# Substitutions in a minibinder against a Hallerella acyltransferase

Target sequence (the acyltransferase, or possibly one domain of it): MRIVRKILRKAAMIFRRAFYRILSDAHVSGKPINSSPLLAQGAGKISFAKNVHVGVENDADFWNSYAFFNPRNENAKIEIAENVWVGNRFVAIAEGPGIFIGKNTLIGNGVKIYDSDFHSTAPEVRLSAMPKRAAVKIAENVWIGDNVMILKGSEIAEHSVVAAGAVVAGKFPAGVILGGVPAKIIGEVHG

Starting binder, 64 residues: SEEAFKALVVESIVTAGAMGNLDDVLDILQELGIDDETTEMVMDAIETKTPEETKEILREILNN

In silico complex, binder last:
Amino acid sequence: MRIVRKILRKAAMIFRRAFYRILSDAHVSGKPINSSPLLAQGAGKISFAKNVHVGVENDADFWNSYAFFNPRNENAKIEIAENVWVGNRFVAIAEGPGIFIGKNTLIGNGVKIYDSDFHSTAPEVRLSAMPKRAAVKIAENVWIGDNVMILKGSEIAEHSVVAAGAVVAGKFPAGVILGGVPAKIIGEVHG
Amino acid sequence: SEEAFKALVVESIVTAGAMGNLDDVLDILQELGIDDETTEMVMDAIETKTPEETKEILREILNN
């Protein structure tokens, strides 16, 4: 029974990943090592450098989620540099300026990254006006905790840590620890 | 049933191969105890033969 269970488990993983690959229609360069199903959807482009890992089999939400990479518009791009590790339930939605993730960055479960507000904050034109958009730039060797949300225009410089549950909406220097909603500097990385 | 299980193995290996997920193929073959020589034959078939040809090779392997 143990061998049969292992094979059934592997088969389910294979078919889930294949299904989302077939549904994906975005332009993708590179090939991530994805344990999780990965949906690449939209008119834009995604690039994966070497040794990018998406999903963690022996972690929460592995069997009830997929990774969503959504460069919505033709000019939108999502770029993932080498040796980036991404947990389960990842979401990246780009509408224009782009989402850029630097090498060796570690990303926890349930992280969401957006380069757009998606709608205007002005009530009278909420559905009709162009949303505010600004690139998200995450530098090298950043550690992003579980359930972090990173909003448009955010910049997180190298070696920084973002505590679980933070909402990042700003530009922060290298070597800091960010936390809270909205995220603020709560410490420095010691090395 | 044993026949259903074997069919699932065959379809899983061919699907993984078609998607370029060769580590998944190796994992399945290792779990089944398939020797290195036969594993090399399967990996070569995935690369050089049609999916239907690969399925027949796998069926022969699993029925012995």

The site is a helical stretch near the target's N-terminus. It offers nonpolar side chains (Val4, Ile7, Leu8, Ala11, Ile14, Phe15, Ala18) and positively charged ones (Lys6, Lys10, Arg17, Arg21), along with Lys31 in a loop. The binder's first helix lies mostly against the nonpolar residues, while its second brings acidic side chains to Lys6, Lys10 and Arg17.

All structures and binding effects here are model predictions, with no experiment behind them. Substitutions are always in the binder, and each variant is compared with the baseline, the best design up to that point.

## Gly20Glu/Asn21Glu

Gly20Glu/Asn21Glu is predicted to bind better than the starting design and becomes the baseline. The original loop residues hardly reach the target. Now binder Glu20 forms a backbone hydrogen bond with target Lys31, and binder Glu21 makes a salt bridge to target Arg17. Negative charge probably suits this basic patch, though the two contributions cannot be separated.

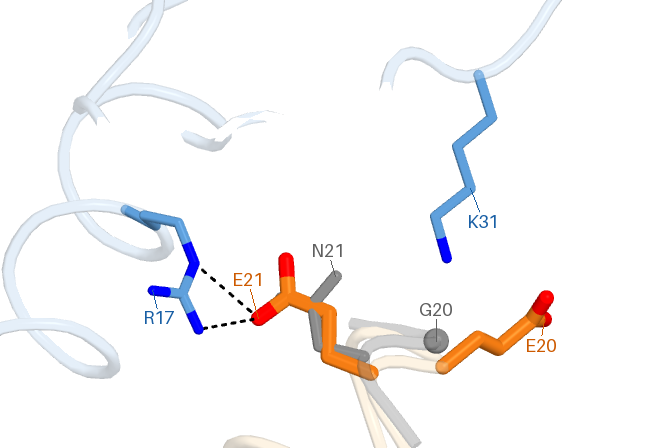
Gly20Glu/Asn21Glu near target Arg17 and Lys31, with old side chains in gray, new ones in orange and target residues in blue. Here and below, any dashes link polar atoms that lie close in one sampled model; a bond that most other predictions lack is treated as absent in the text.

## Glu11Arg/Glu21Phe

With Glu11Arg/Glu21Phe, computed binding drops sharply, and the baseline stays. The binder can no longer be placed reliably. Phenylalanine cannot keep the salt bridge from binder Glu21 to target Arg17, and the new arginine adds positive charge near an already positive site. Either could be responsible.

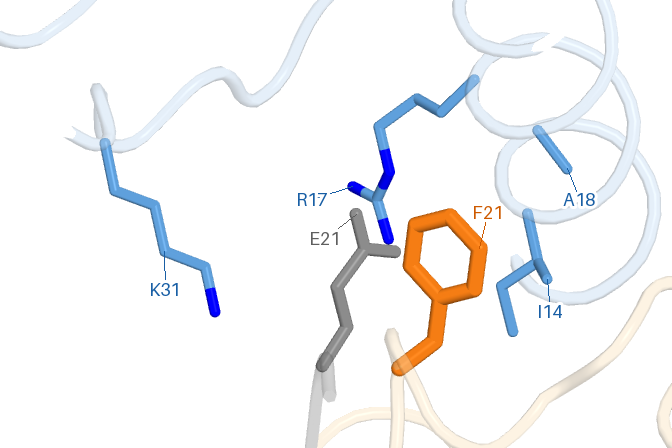
Glu21Phe with target Ile14, Arg17, Ala18 and Lys31.

## Glu11Ala/Glu20Met

Glu11Ala/Glu20Met weakens the modelled interaction and is not kept. Contacts explain little: binder position 11 still only grazes target Phe15, position 20 keeps its backbone hydrogen bond to target Lys31, and binder Glu21 even gains a salt bridge to target Arg21. Losing two negative charges may reduce the overall attraction.

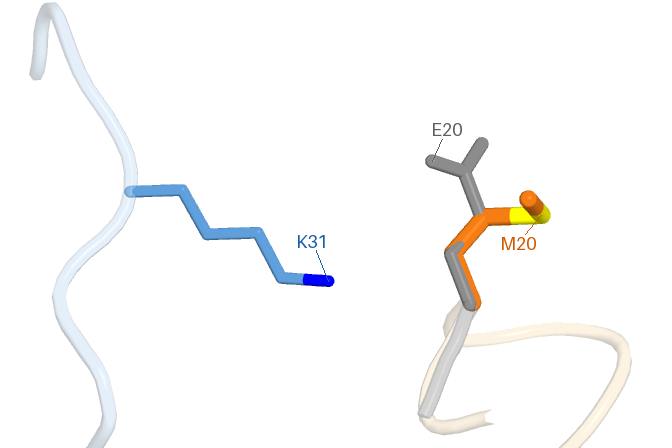
Glu20Met beside target Lys31.

## Met19Asp/Glu21Asp

Met19Asp/Glu21Asp is predicted to be about neutral, so the baseline is unchanged. Binder position 19 gives up packing on target Ala18 and its backbone hydrogen bonds, but gains a salt bridge to target Arg21. Binder Asp21 pairs with target Lys31 as well as Arg17. The gains and losses may cancel.

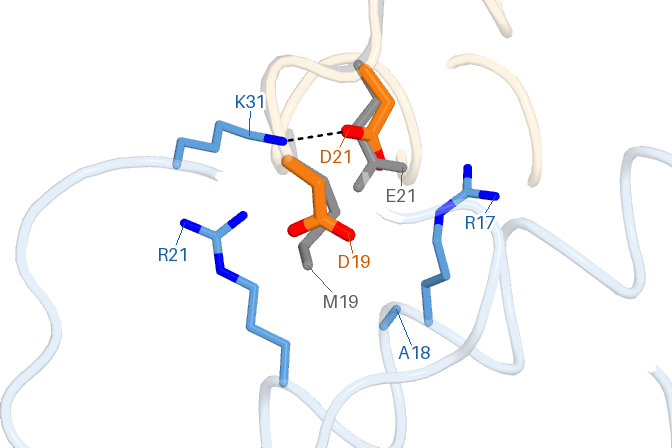
Met19Asp/Glu21Asp with target Arg17, Ala18, Arg21 and Lys31.

## Asp27Glu

Computed binding hardly moves with Asp27Glu, which is not carried forward. Both acids pack against target Lys10 and form a salt bridge with it, so the extra methylene appears to add nothing.

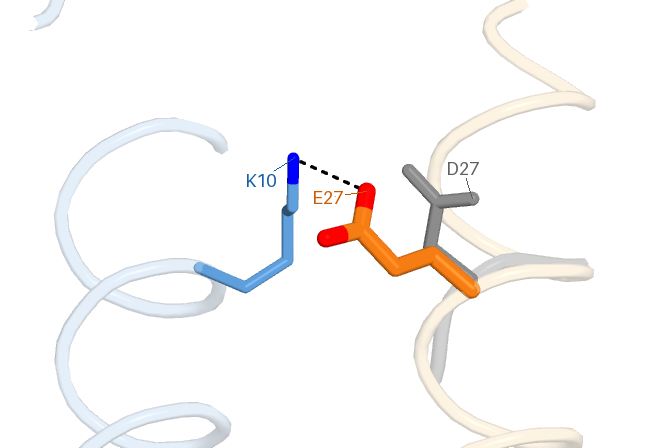
Asp27Glu next to target Lys10.

## Asp24Glu

Asp24Glu strengthens the modelled interaction and joins the baseline. Like the aspartate, binder Glu24 bridges target Lys10 and Arg17 and packs on Ile14. Binder Glu21 now packs against target Arg17, while some packing on target Lys6 and Lys10 disappears. The longer side chain may span the two charges more comfortably, but the contacts show no clear cause.

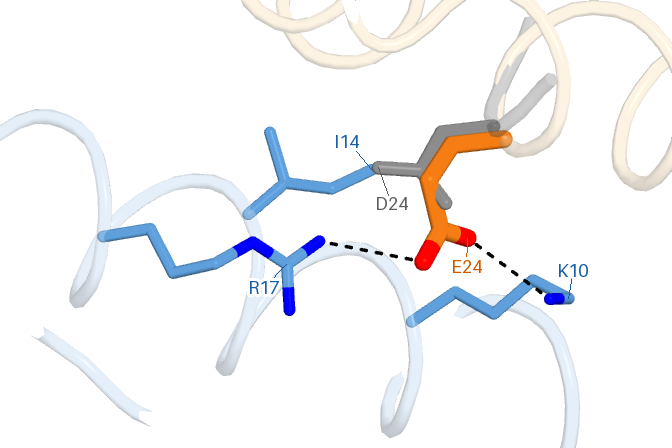
Asp24Glu among target Lys10, Ile14 and Arg17.

## Met19Trp/Asp27Trp

Computed binding goes up with Met19Trp/Asp27Trp, and both are retained. Binder Trp19 keeps the methionine's packing on target Ala18 and Arg21, though not on Arg17. Binder Trp27 trades the salt bridge to target Lys10 for packing on both Lys6 and Lys10, and binder Glu21 gains a salt bridge to target Arg21. Broad indole rings can cover the hydrocarbon stems of lysine and arginine, which may explain the pair's benefit.

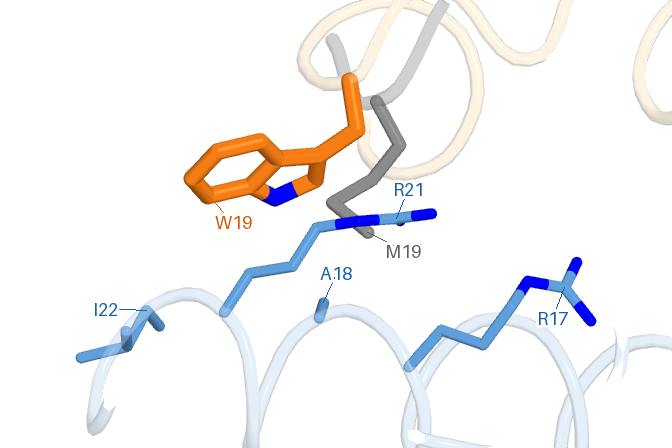
Met19Trp with target Arg17, Ala18, Arg21 and Ile22.

## Phe5Asn/Ala16Leu

Phe5Asn/Ala16Leu is predicted to be severely deleterious and is discarded. No dependable binding pose emerges. In the baseline, binder Phe5 covers target Val4 and Ile7, and binder Ala16 sits against target Ile14. Polar asparagine is probably a poor partner for the first patch, and leucine may crowd the second.

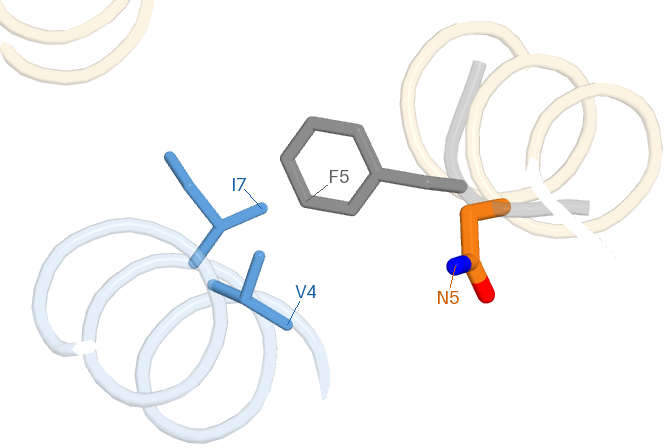
Phe5Asn near target Val4 and Ile7, with the variant overlaid on the baseline pose.

## Leu8Ile/Ser12Ala

The modelled interaction gets stronger with Leu8Ile/Ser12Ala, giving a new baseline. Binder Ile8 keeps contact with target Leu8 and Phe15 but leaves Ala11, while binder Ala12 packs on target Phe15 as well as Ala11. Binder Phe5 also reaches target Leu8, and binder Trp27 reaches target Ile7. Removing a hydroxyl from a nonpolar contact and reshaping its neighbor plausibly lets the helices fit more closely.

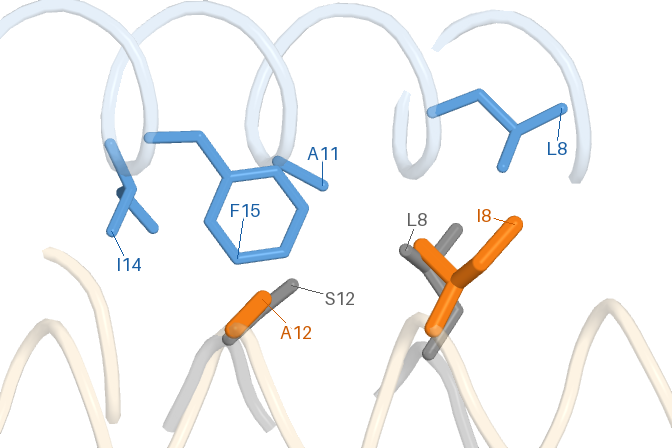
Leu8Ile/Ser12Ala facing target Leu8, Ala11, Ile14 and Phe15.

## Thr15Arg

Thr15Arg is predicted to bind far worse, so threonine stays. Binder Thr15 packs on target Ile14 and Phe15, whereas arginine keeps only Phe15, and binder Trp19 loses target Ala18. A long, positive side chain seems to fit this nonpolar spot poorly and to disturb the packing a turn away.

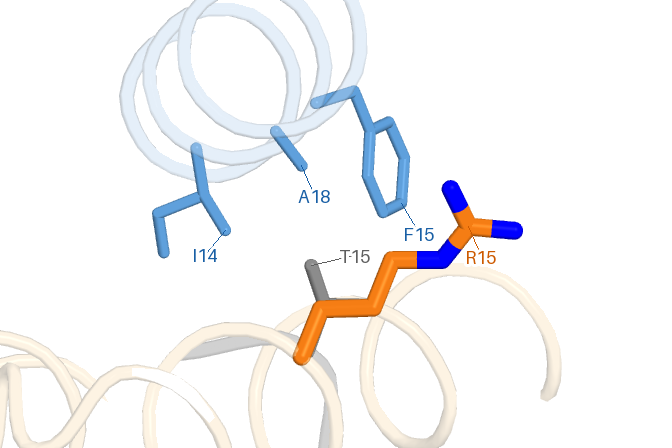
Thr15Arg with target Ile14, Phe15 and Ala18.

## Ala16Met/Glu20Phe

Computed binding falls steeply for Ala16Met/Glu20Phe, which is set aside. Its pose is too uncertain to read contacts from. In the baseline, binder Glu20 has both a salt bridge and a backbone hydrogen bond to target Lys31, and phenylalanine cannot supply the charge. Methionine, like leucine earlier, may be too large against target Ile14, but neither change at binder position 16 is made alone.

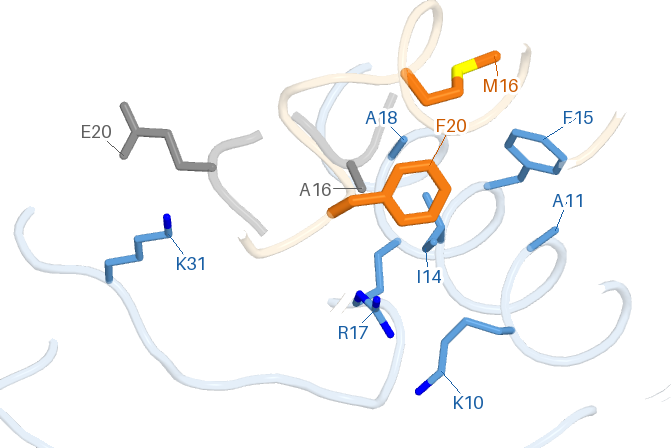
Ala16Met/Glu20Phe overlaid on the baseline pose, with target residues including Ile14, Arg17 and Lys31.

## Phe5Tyr/Ile8Phe

For Phe5Tyr/Ile8Phe the modelled interaction gets weaker, and the baseline stands. Binder Tyr5 holds target Val4 and Leu8 but loses Ile7, while binder Phe8 adds target Ala11 to the isoleucine's contacts. The extra bulk or the tyrosine hydroxyl may upset the fit on this nonpolar surface.

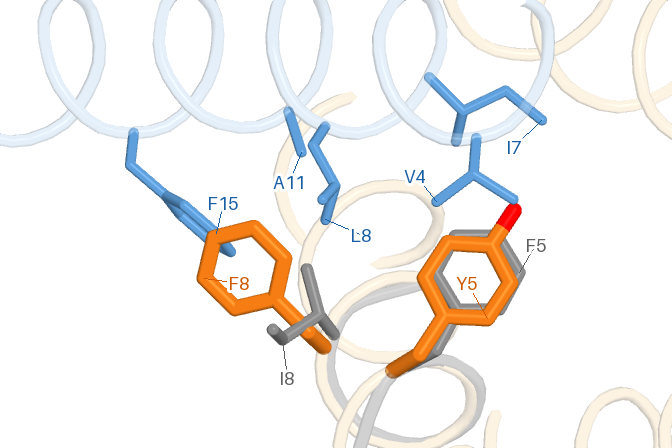
Phe5Tyr/Ile8Phe against target Val4, Ile7, Leu8, Ala11 and Phe15.

## Glu11Asp/Thr15Ser

Glu11Asp/Thr15Ser is predicted to be deleterious and is left out. Binder Asp11 packs on target Phe15 as the glutamate does, but binder Ser15 only brushes target Ile14, Phe15 and Ala18. The missing threonine methyl is the likelier cause, although the pair does not isolate it.

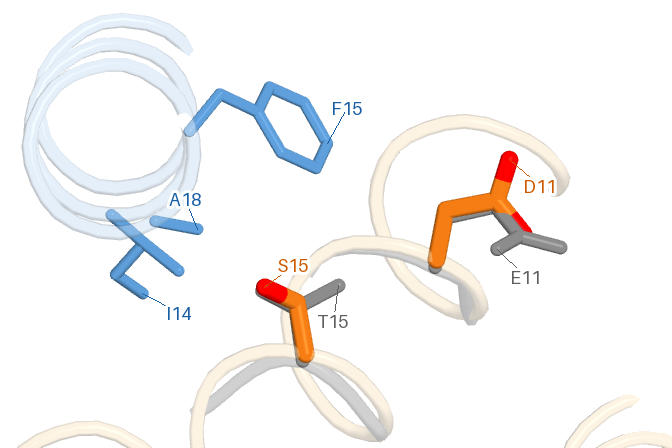
Glu11Asp/Thr15Ser near target Ile14, Phe15 and Ala18.

## Ala12Leu

Ala12Leu makes computed binding much weaker, and alanine is kept. Binder Leu12 still touches target Ala11 but loses Phe15. Binder Ile8 loses target Leu8 and Phe15, and binder Phe5 loses target Leu8, while binder Trp19 picks up target Ile14 and Phe15. The larger side chain appears to wedge the helices out of their close fit.

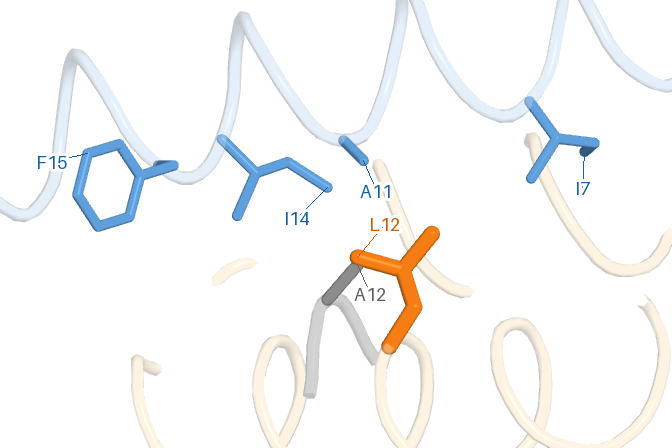
Ala12Leu with target Ile7, Ala11, Ile14 and Phe15.

## Val9Ile/Glu21Lys

The model predicts much worse binding for Val9Ile/Glu21Lys, so neither is adopted. Binder Ile9 packs on target Ile7, which valine scarcely reaches, but binder Ile8 loses target Phe15. Binder Lys21 has no stable partner, whereas the glutamate pairs with target Arg17 and Arg21. Reversing the charge beside two arginines probably accounts for much of the loss.

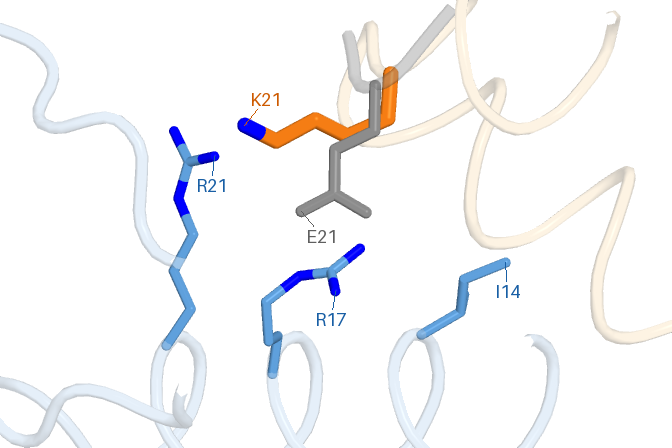
Glu21Lys near target Ile14, Arg17 and Arg21.

## Phe5Met/Glu20Leu

Phe5Met/Glu20Leu lowers computed binding greatly and is not taken up. The model finds no convincing placement for the binder. The variant removes both the ring that covers target Val4, Ile7 and Leu8 and the charge that pairs with target Lys31, and either loss could matter.

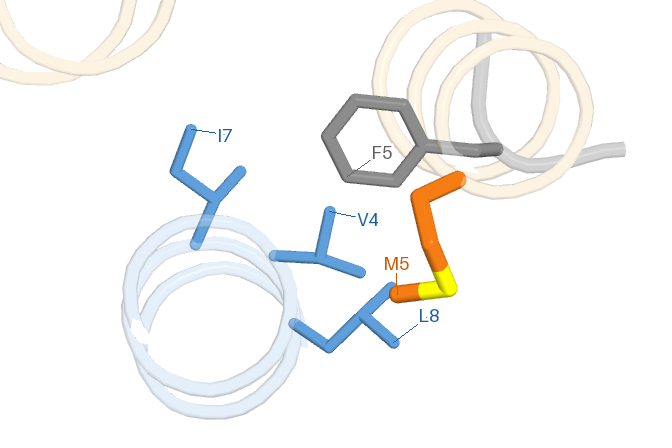
Phe5Met by target Val4, Ile7 and Leu8, with the variant superimposed on the baseline pose.

## The resulting design and what the target favors

The best design carries Leu8Ile/Ser12Ala/Met19Trp/Gly20Glu/Asn21Glu/Asp24Glu/Asp27Trp. It is predicted to bind far better than the starting binder, and its interface is modelled with confidence.

Final sequence: SEEAFKAIVVEAIVTAGAWEELDEVLWILQELGIDDETTEMVMDAIETKTPEETKEILREILNN

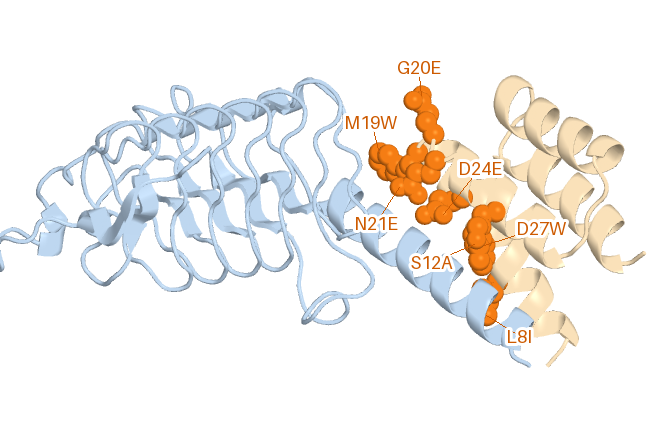
The final complex, with the target in pale blue, the binder in pale orange and side chains that differ from the start as orange spheres.

The predictions favor a closely fitted, largely nonpolar face on the binder's first helix. Binder Phe5 and Ile8 together cover target Val4, Ile7, Leu8 and Phe15, while the compact Ala12, Thr15 and Ala16 lie against target Ala11, Ile14 and Phe15. Leucine at binder position 12 and arginine at 15 are each strongly unfavorable alone. The evidence for keeping Phe5 and Ala16 comes only from paired substitutions.

Around that face, the predictions favor acids and broad rings. Binder Glu20 pairs with target Lys31, Glu21 with target Arg17 and Arg21, Glu24 with target Lys10 and Arg17, and Glu31 with target Lys6. Glutamate is preferred to aspartate at binder position 24. Tryptophans at 19 and 27, introduced together, cover target Ala18 and Arg21 at one end and Lys6, Ile7 and Lys10 at the other, so not every basic residue needs its nearest neighbor to be an acid.

The changes to avoid are added bulk where the helices meet closely, new positive charge, and loss of the loop's acids: every variant that removes the negative charge at binder position 20 or 21 is predicted to bind worse, although each also carries a second substitution.